# Mutating a nanobody against a LuxR-type helix-turn-helix protein

The target is an HTH luxR-type domain-containing protein from Alcaligenaceae, possibly just one domain of it.

Target sequence: MTGTAHDTATTQGPHLTPREVECLRWAAIGKTSAEIGAILGLTERTANFHIKNACTKLDVCNRQAAITHALRAGYLDTLDRVAA

Starting nanobody, numbered sequentially along the chain: EVQLVESGGGLVQAGDSLRLSCTASGRISSSDGIAWFRQAPGKEREFVSVIAGSSRTSDYADSVRGRFSISADSAKNTVYLQMNSLKPEDTAVYYCAVGDLSSDGDPYDAEGYSHWGQGTQVTVSS

Every structure and every effect on binding described here comes from computation, not experiment.

## T57V/S102E

Binder Thr57, in CDR2, lies against target Phe49, Lys52 and Asn53 and hydrogen-bonds to Asn53 and Thr56. Binder Ser102, in CDR3, touches target Thr17 and pairs backbone to backbone with Arg19.

T57V/S102E likely leaves complex formation about unaffected, so the starting sequence remains the working design. Val57 keeps the packing and extends it to target Thr56, without the hydrogen bonds. Glu102 touches target Thr17 and hydrogen-bonds to His15, but the Arg19 pairing is gone. Gains and losses may cancel.

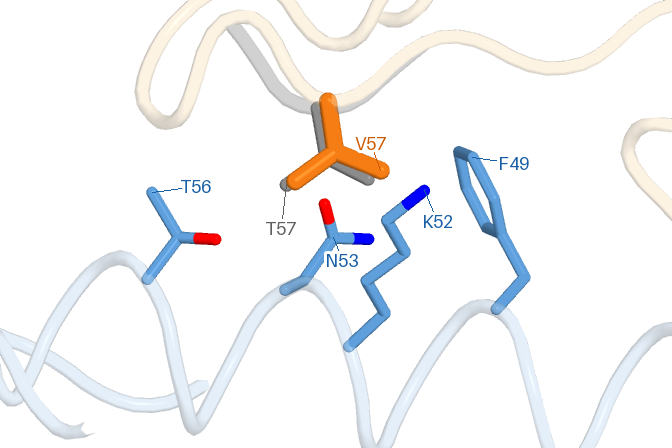
T57V, with the old side chain in gray, the new one in orange, and target Phe49, Lys52, Asn53 and Thr56 in blue. Throughout, dashed lines are the polar contacts of just the one model drawn; some don't hold up in repeat predictions, and the text doesn't count them.

## T57V/D106G

The same Thr57 mutation now accompanies one at binder Asp106, a CDR3 residue that hydrogen-bonds to target Thr46.

The binder bearing T57V/D106G is predicted to stick better than the working design, and replaces it. Val57 again rests on target Phe49, Lys52, Asn53 and Thr56. Gly106 only grazes target Thr46, and binder Ser102 shifts its packing from target Thr17 to Arg19. Valine may suit the nonpolar parts of its neighbors while glycine lets CDR3 resettle, but neither mutation is tested alone.

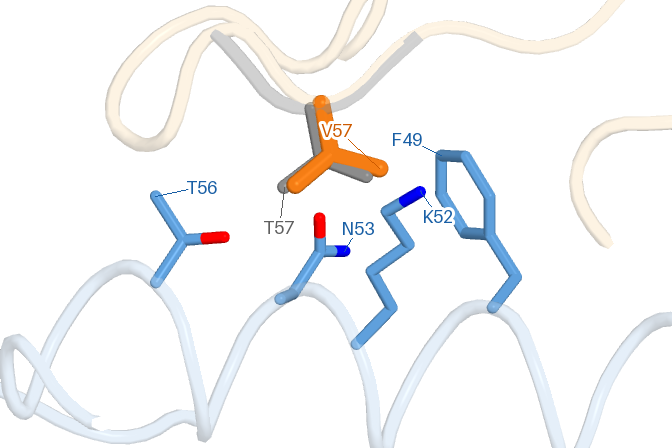
T57V beside target Phe49, Lys52, Asn53 and Thr56.

## S55L/V57I

Binder Ser55, in CDR2, hydrogen-bonds to target Asn53 and sits against Asn53, Thr56 and Lys57. Binder Val57 covers the adjoining patch.

Modelled against the target, S55L/V57I shows a loss in affinity and is dropped. Leu55 finds no lasting contact, and Ile57 no longer reaches target Thr56, which binder Arg56 touches instead. The missing hydroxyl and the extra bulk could both unseat the loop.

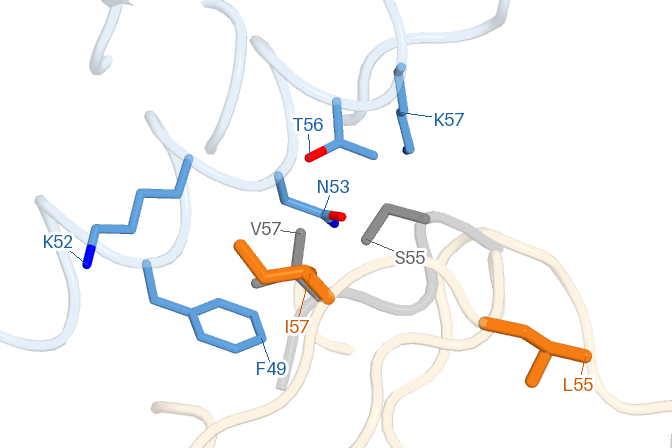
S55L and V57I with target Phe49, Lys52, Asn53, Thr56 and Lys57.

## V50M/D59Q

In CDR2, binder Val50 touches target Phe49, and binder Asp59 forms a salt bridge with target Arg45.

V50M/D59Q likely disfavors complex formation and is not kept. Both new side chains lie against target Phe49, but the salt bridge disappears, and binder Ser55 and Val57 stop packing against target Asn53. Neutral glutamine cannot balance arginine's charge, a plausible cost, though methionine may contribute too.

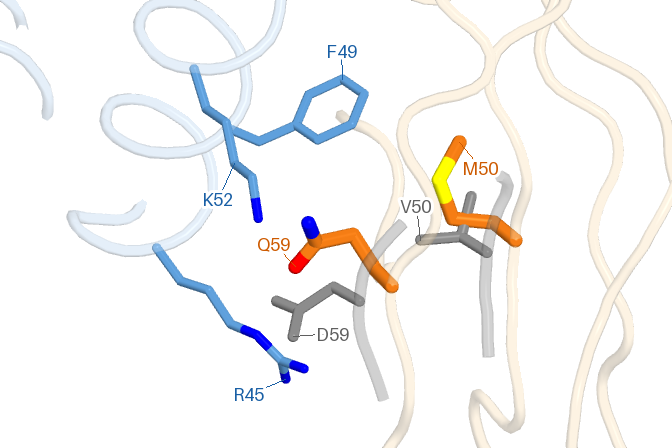
V50M and D59Q near target Arg45, Phe49 and Lys52.

## S102E

In the working design, binder Ser102 leans on target Arg19.

The binder bearing S102E is expected to hold the target more tightly and becomes the working design. Glu102 hydrogen-bonds to target Thr17 and the Arg19 backbone and packs against both residues, while binder Ala52 comes to touch target Phe49. A carboxylate plausibly suits this spot at the start of a helix, where backbone NH groups are exposed. The first mutant, with Glu102 and Asp106 together, showed no predicted gain, so the benefit may depend on Gly106.

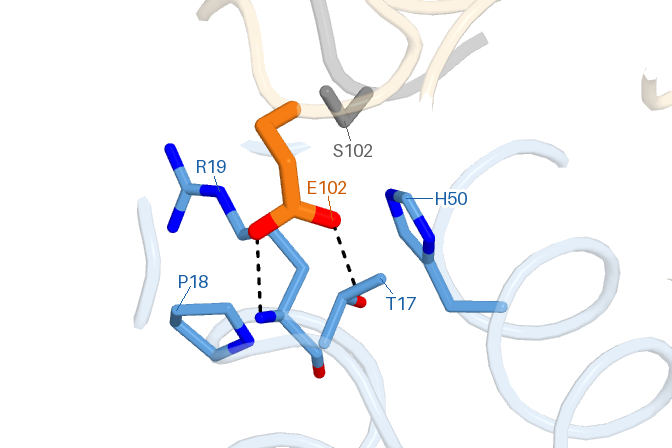
S102E among target Thr17, Pro18, Arg19 and His50.

## S30R/V57P

Binder Ser30, in CDR1, has no stable contact with the target. Binder Val57 rests on target Phe49, Lys52, Asn53 and Thr56.

For S30R/V57P the prediction is a large loss in affinity, and the mutant is discarded. It cannot be placed reliably on the target, so its contacts are unknown. Proline restricts the backbone and may distort CDR2, but an effect of Arg30 cannot be excluded.

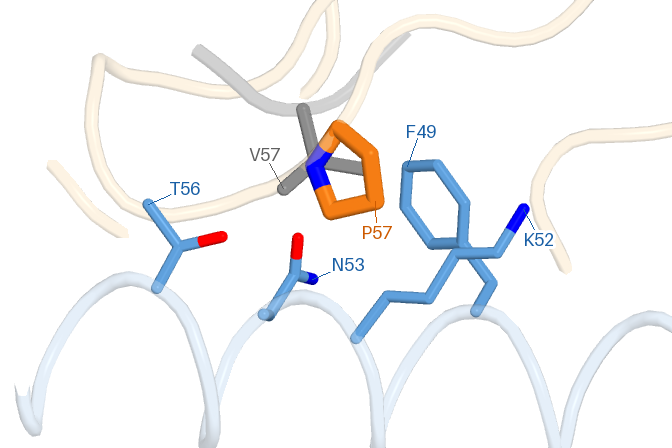
V57P, laid onto the earlier design's pose, with target Phe49, Lys52, Asn53 and Thr56.

## L101Y

Binder Leu101, in CDR3, sits against the ring of target Phe49.

L101Y likely weakens the complex, so leucine stays. Tyr101 still touches target Phe49 and adds His50, so the contacts alone do not explain the decline. The rigid ring may fit this space less comfortably.

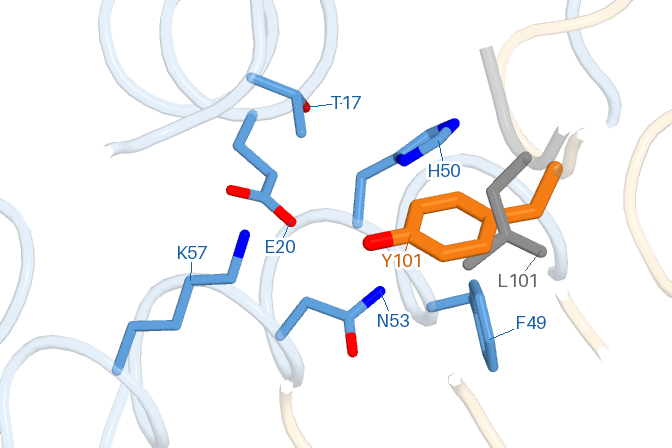
L101Y with target Phe49, His50 and nearby residues.

## S29I/S55F

Binder Ser29, in CDR1, makes no consistent target contact. Binder Ser55 hydrogen-bonds to target Asn53 and touches Thr56 and Lys57.

The binder bearing S29I/S55F is predicted to stick far worse than the working design and is set aside. Neither new residue engages the target. Binder Arg56 and Tyr108 gain hydrogen bonds to the target's Thr56 backbone and Arg45, respectively, but CDR3 loses packing against target Thr17, Thr46 and Phe49. As with leucine, a bulky nonpolar residue at binder position 55 may displace the interface, although Ile29 is not tested separately.

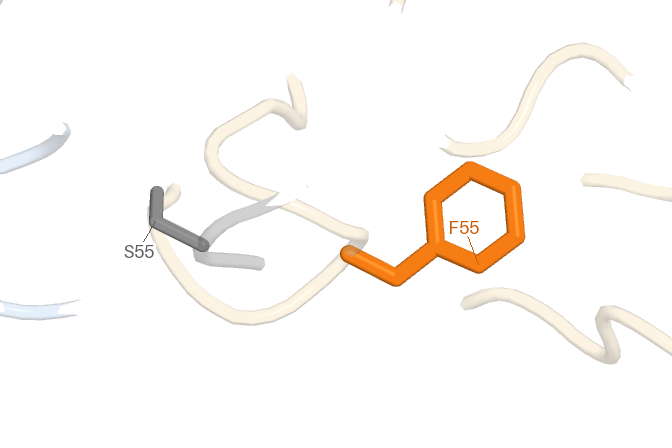
S55F, with the old binder laid onto the new pose and no target residue close enough to draw.

## A52Y

Binder Ala52, in CDR2, touches target Phe49.

A52Y brings a large loss in computed affinity and is not carried forward. Tyr52 lies against target Phe49 and Asn53 and hydrogen-bonds to Glu20, while binder Ser55 loses its packing against target Asn53. Despite its new contacts, the ring probably crowds the site.

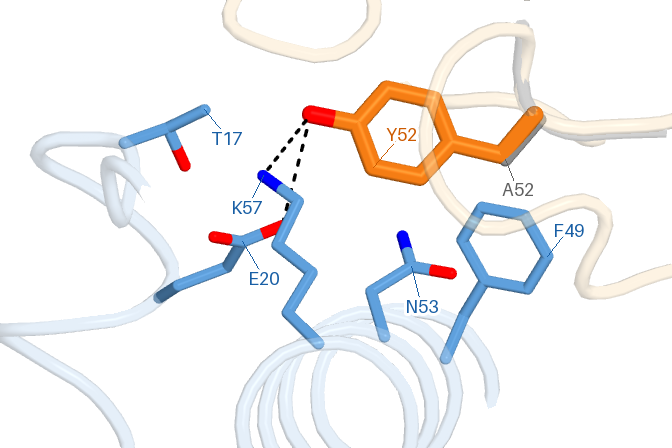
A52Y with target Thr17, Glu20, Phe49, Asn53 and Lys57.

## A52N/S55T

Binder Ala52 touches target Phe49, and binder Ser55 hydrogen-bonds to target Asn53 while resting against Thr56 and Lys57.

A52N/S55T likely favors complex formation, and this mutant becomes the working design. Asn52 trades target Phe49 for packing and a hydrogen bond with Asn53. Thr55 preserves serine's contacts, hydrogen bond included. Compact polar side chains seem to suit the target's asparagine amide, though the credit cannot be divided between them.

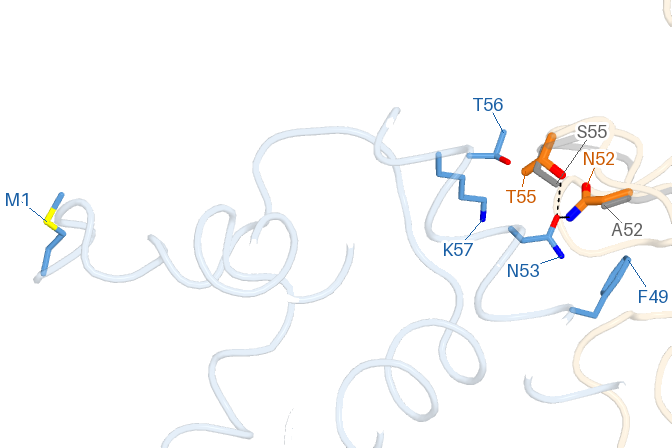
A52N and S55T near target Phe49, Asn53, Thr56 and Lys57.

## T55V

Binder Thr55 hydrogen-bonds to target Asn53 and nestles against Asn53, Thr56 and Lys57.

The binder bearing T55V is expected to stick far worse, so threonine stays. Val55 retains only target Lys57. New contacts appear from the binder's Ser58 backbone to target Lys52 and from binder Asp59 to target Phe49, without making up the loss. Valine is nearly threonine's shape, with a methyl replacing the hydroxyl, which points to the hydrogen bond as the loop's anchor.

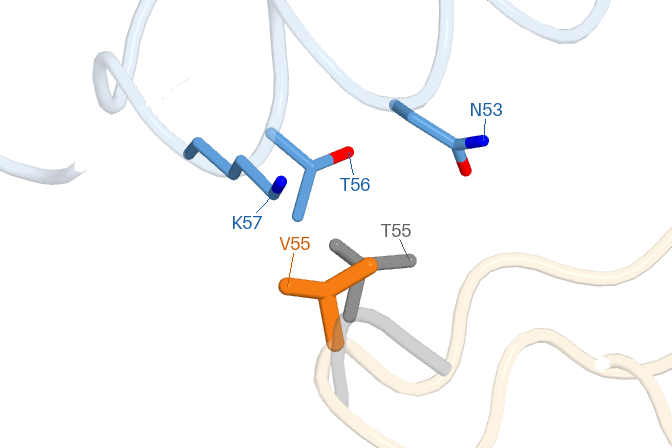
T55V beside target Asn53, Thr56 and Lys57.

## S103D

Binder Ser103, in CDR3, has no persistent target contact in the working design.

Modelled against the target, S103D loses affinity and is dropped. Asp103 makes no stable contact either, so the interface offers no explanation. A further negative charge between binder Glu102 and Asp104 might disturb the loop.

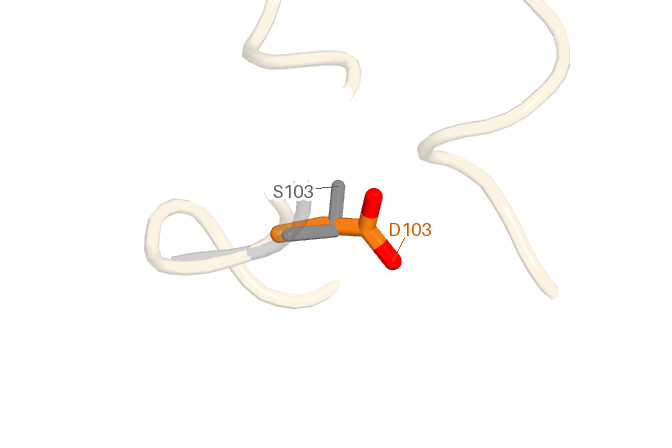
S103D, with no target residue near enough to draw.

## G99M/D104G

In CDR3, binder Gly99 has no regular target contact, and binder Asp104 forms a salt bridge with target Arg19.

G99M/D104G likely disfavors complex formation strongly and is discarded. Met99 just brushes target Phe49, and Gly104 only skims Arg19, Gly41 and Leu42. Binder Leu101 leaves target Phe49, and binder Glu102 lets go of target Thr17. Besides removing the salt bridge, the pair appears to reshape CDR3.

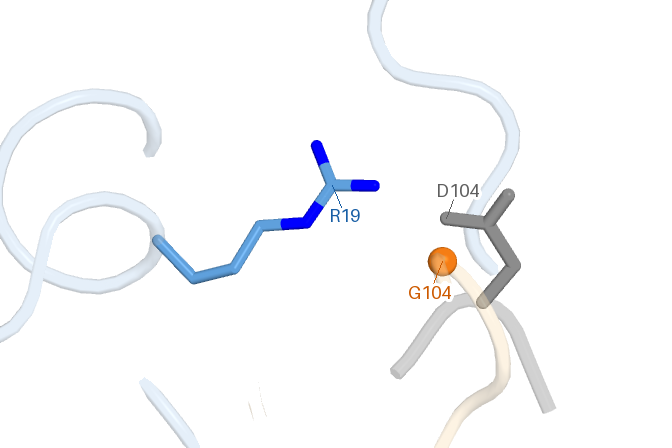
D104G next to target Arg19.

## T55V/V57L

Binder Thr55 and Val57 together cover target Phe49, Lys52, Asn53, Thr56 and Lys57, with Thr55 hydrogen-bonded to Asn53.

The binder bearing T55V/V57L is predicted to hold the target much more weakly and is not kept. Val55 touches only target Lys57, Leu57 touches only target Lys52, and binder Val50 loses target Phe49. T55V alone already causes a large predicted drop, so leucine's share is unclear, but it provides no rescue.

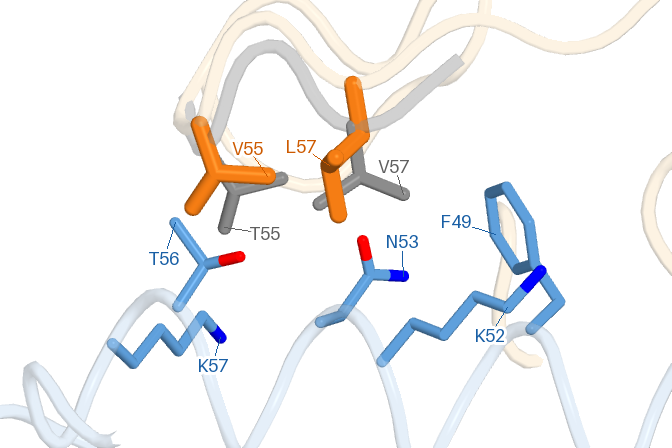
T55V and V57L with target Phe49, Lys52, Asn53, Thr56 and Lys57.

## D104G

Binder Asp104, the salt-bridge partner of target Arg19, is now mutated alone.

D104G gives essentially no change in computed affinity, and the working design keeps aspartate. Gly104 has no lasting target contact. The salt bridge seems dispensable, perhaps because water competes for it. The large drop with G99M/D104G therefore probably comes from Met99, alone or in combination.

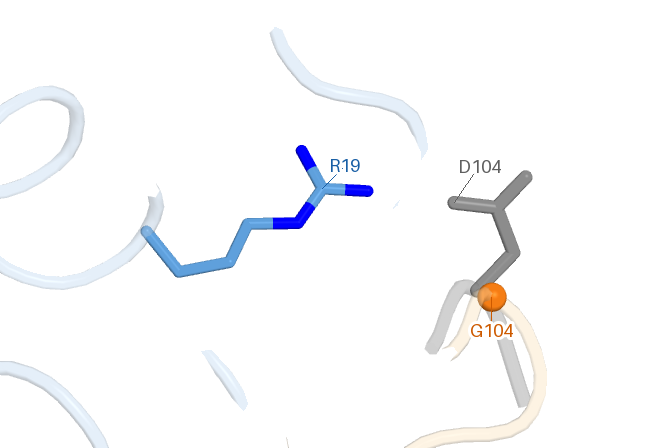
D104G and target Arg19.

## Y108A

Binder Tyr108, in CDR3, lies across target Arg45, Thr46 and Phe49.

Y108A likely weakens the complex greatly, so tyrosine stays. Ala108 makes no steady contact. Binder Asp59 gains packing with target Phe49 and binder Asp62 forms a salt bridge with target Arg45, but these do not compensate. The broad ring probably supplies central packing that a methyl cannot.

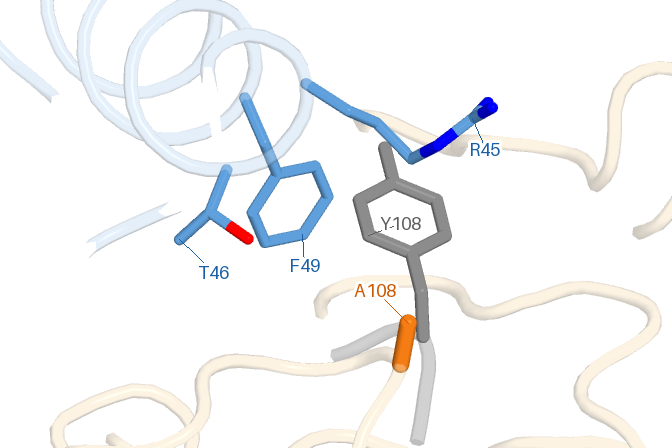
Y108A facing target Arg45, Thr46 and Phe49.

## S58W/Y108M

Binder Ser58, in CDR2, only grazes target Phe49, whereas binder Tyr108 rests on target Arg45, Thr46 and Phe49.

The binder bearing S58W/Y108M is expected to stick far worse and is set aside. No trustworthy placement on the target emerges. The result fits a need for the ring at binder position 108, though bulky Trp58 could also be responsible.

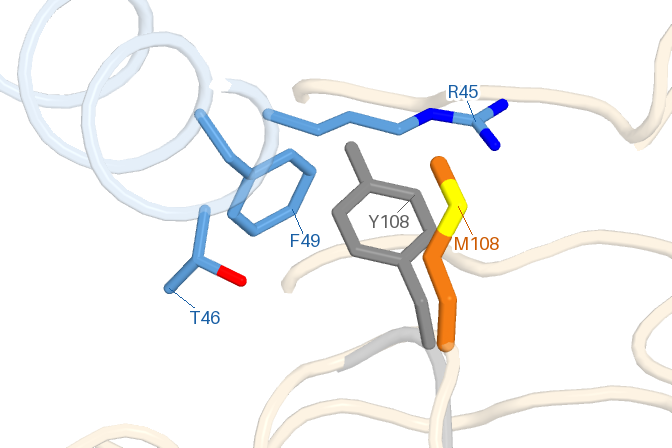
Y108M, laid onto the earlier design's pose, with target Arg45, Thr46 and Phe49.

## V50L

Binder Val50 touches target Phe49.

For V50L, modelled affinity is about unchanged, and valine is retained. Leu50 makes the same contact, suggesting that either aliphatic side chain can serve the aromatic ring here.

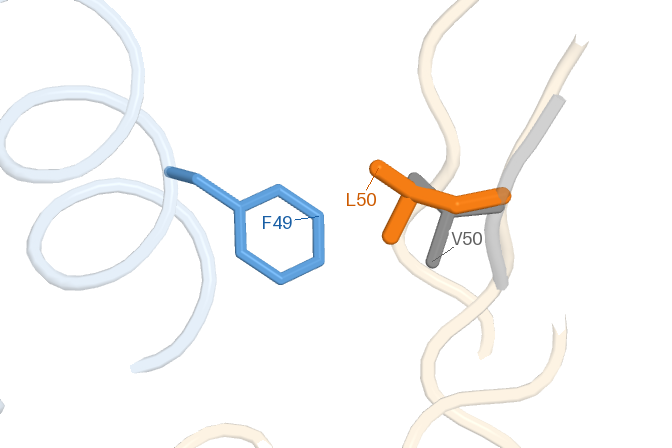
V50L beside target Phe49.

## N52Q/L101I

Binder Asn52 packs against and hydrogen-bonds to target Asn53. Binder Leu101 touches target Phe49, and its backbone hydrogen-bonds to target His50.

N52Q/L101I likely disfavors complex formation and is dropped. Gln52 lies against target Phe49 and Asn53, and Ile101 keeps Phe49, but both hydrogen bonds are lost. The longer amide or the altered branching may spoil their geometry, and either mutation could be the cause.

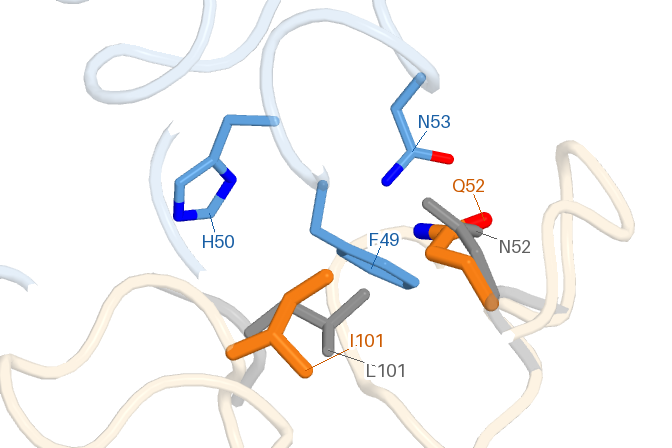
N52Q and L101I with target Phe49, His50 and Asn53.

## The resulting design

The best design overall carries A52N/S55T/T57V/S102E/D106G. It is predicted to bind far better than the starting nanobody, with a confidently modelled interface.

Final sequence: EVQLVESGGGLVQAGDSLRLSCTASGRISSSDGIAWFRQAPGKEREFVSVINGSTRVSDYADSVRGRFSISADSAKNTVYLQMNSLKPEDTAVYYCAVGDLESDGGPYDAEGYSHWGQGTQVTVSS

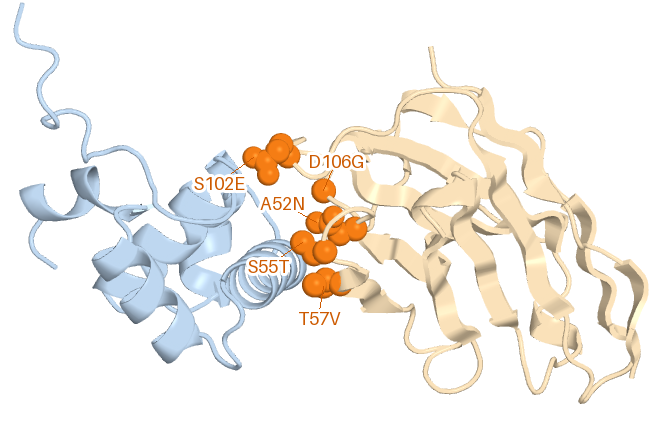
The whole final complex, with the target in pale blue, the binder in pale orange and the side chains that differ from the start as orange spheres.

## What this target wants from a binder

The predictions favor nonpolar packing around target Phe49, supplied by binder Val50, Val57, Leu101, Pro107 and Tyr108. Tyrosine at 108, which also covers target Arg45 and Thr46, appears especially important. Leucine is preferred to tyrosine at 101, while 50 accepts valine or leucine.

At target Asn53, they favor compact hydrogen-bonding partners: a small hydroxyl side chain at binder position 55, and asparagine at 52, which arrived together with Thr55. At target Thr17 and Arg19, they favor glutamate at binder position 102, at least alongside Gly106. Binder Asp59 seems worth keeping opposite target Arg45, although it was never mutated alone, whereas the salt bridge from binder Asp104 appears optional.

The predictions argue against nonpolar residues at binder position 55, tyrosine at 52, removing the ring at 108 and aspartate at 103. Paired mutations also cast doubt on proline or larger side chains at 57 and on bulk at 99. On this target, a larger side chain that adds contacts can still lower predicted affinity.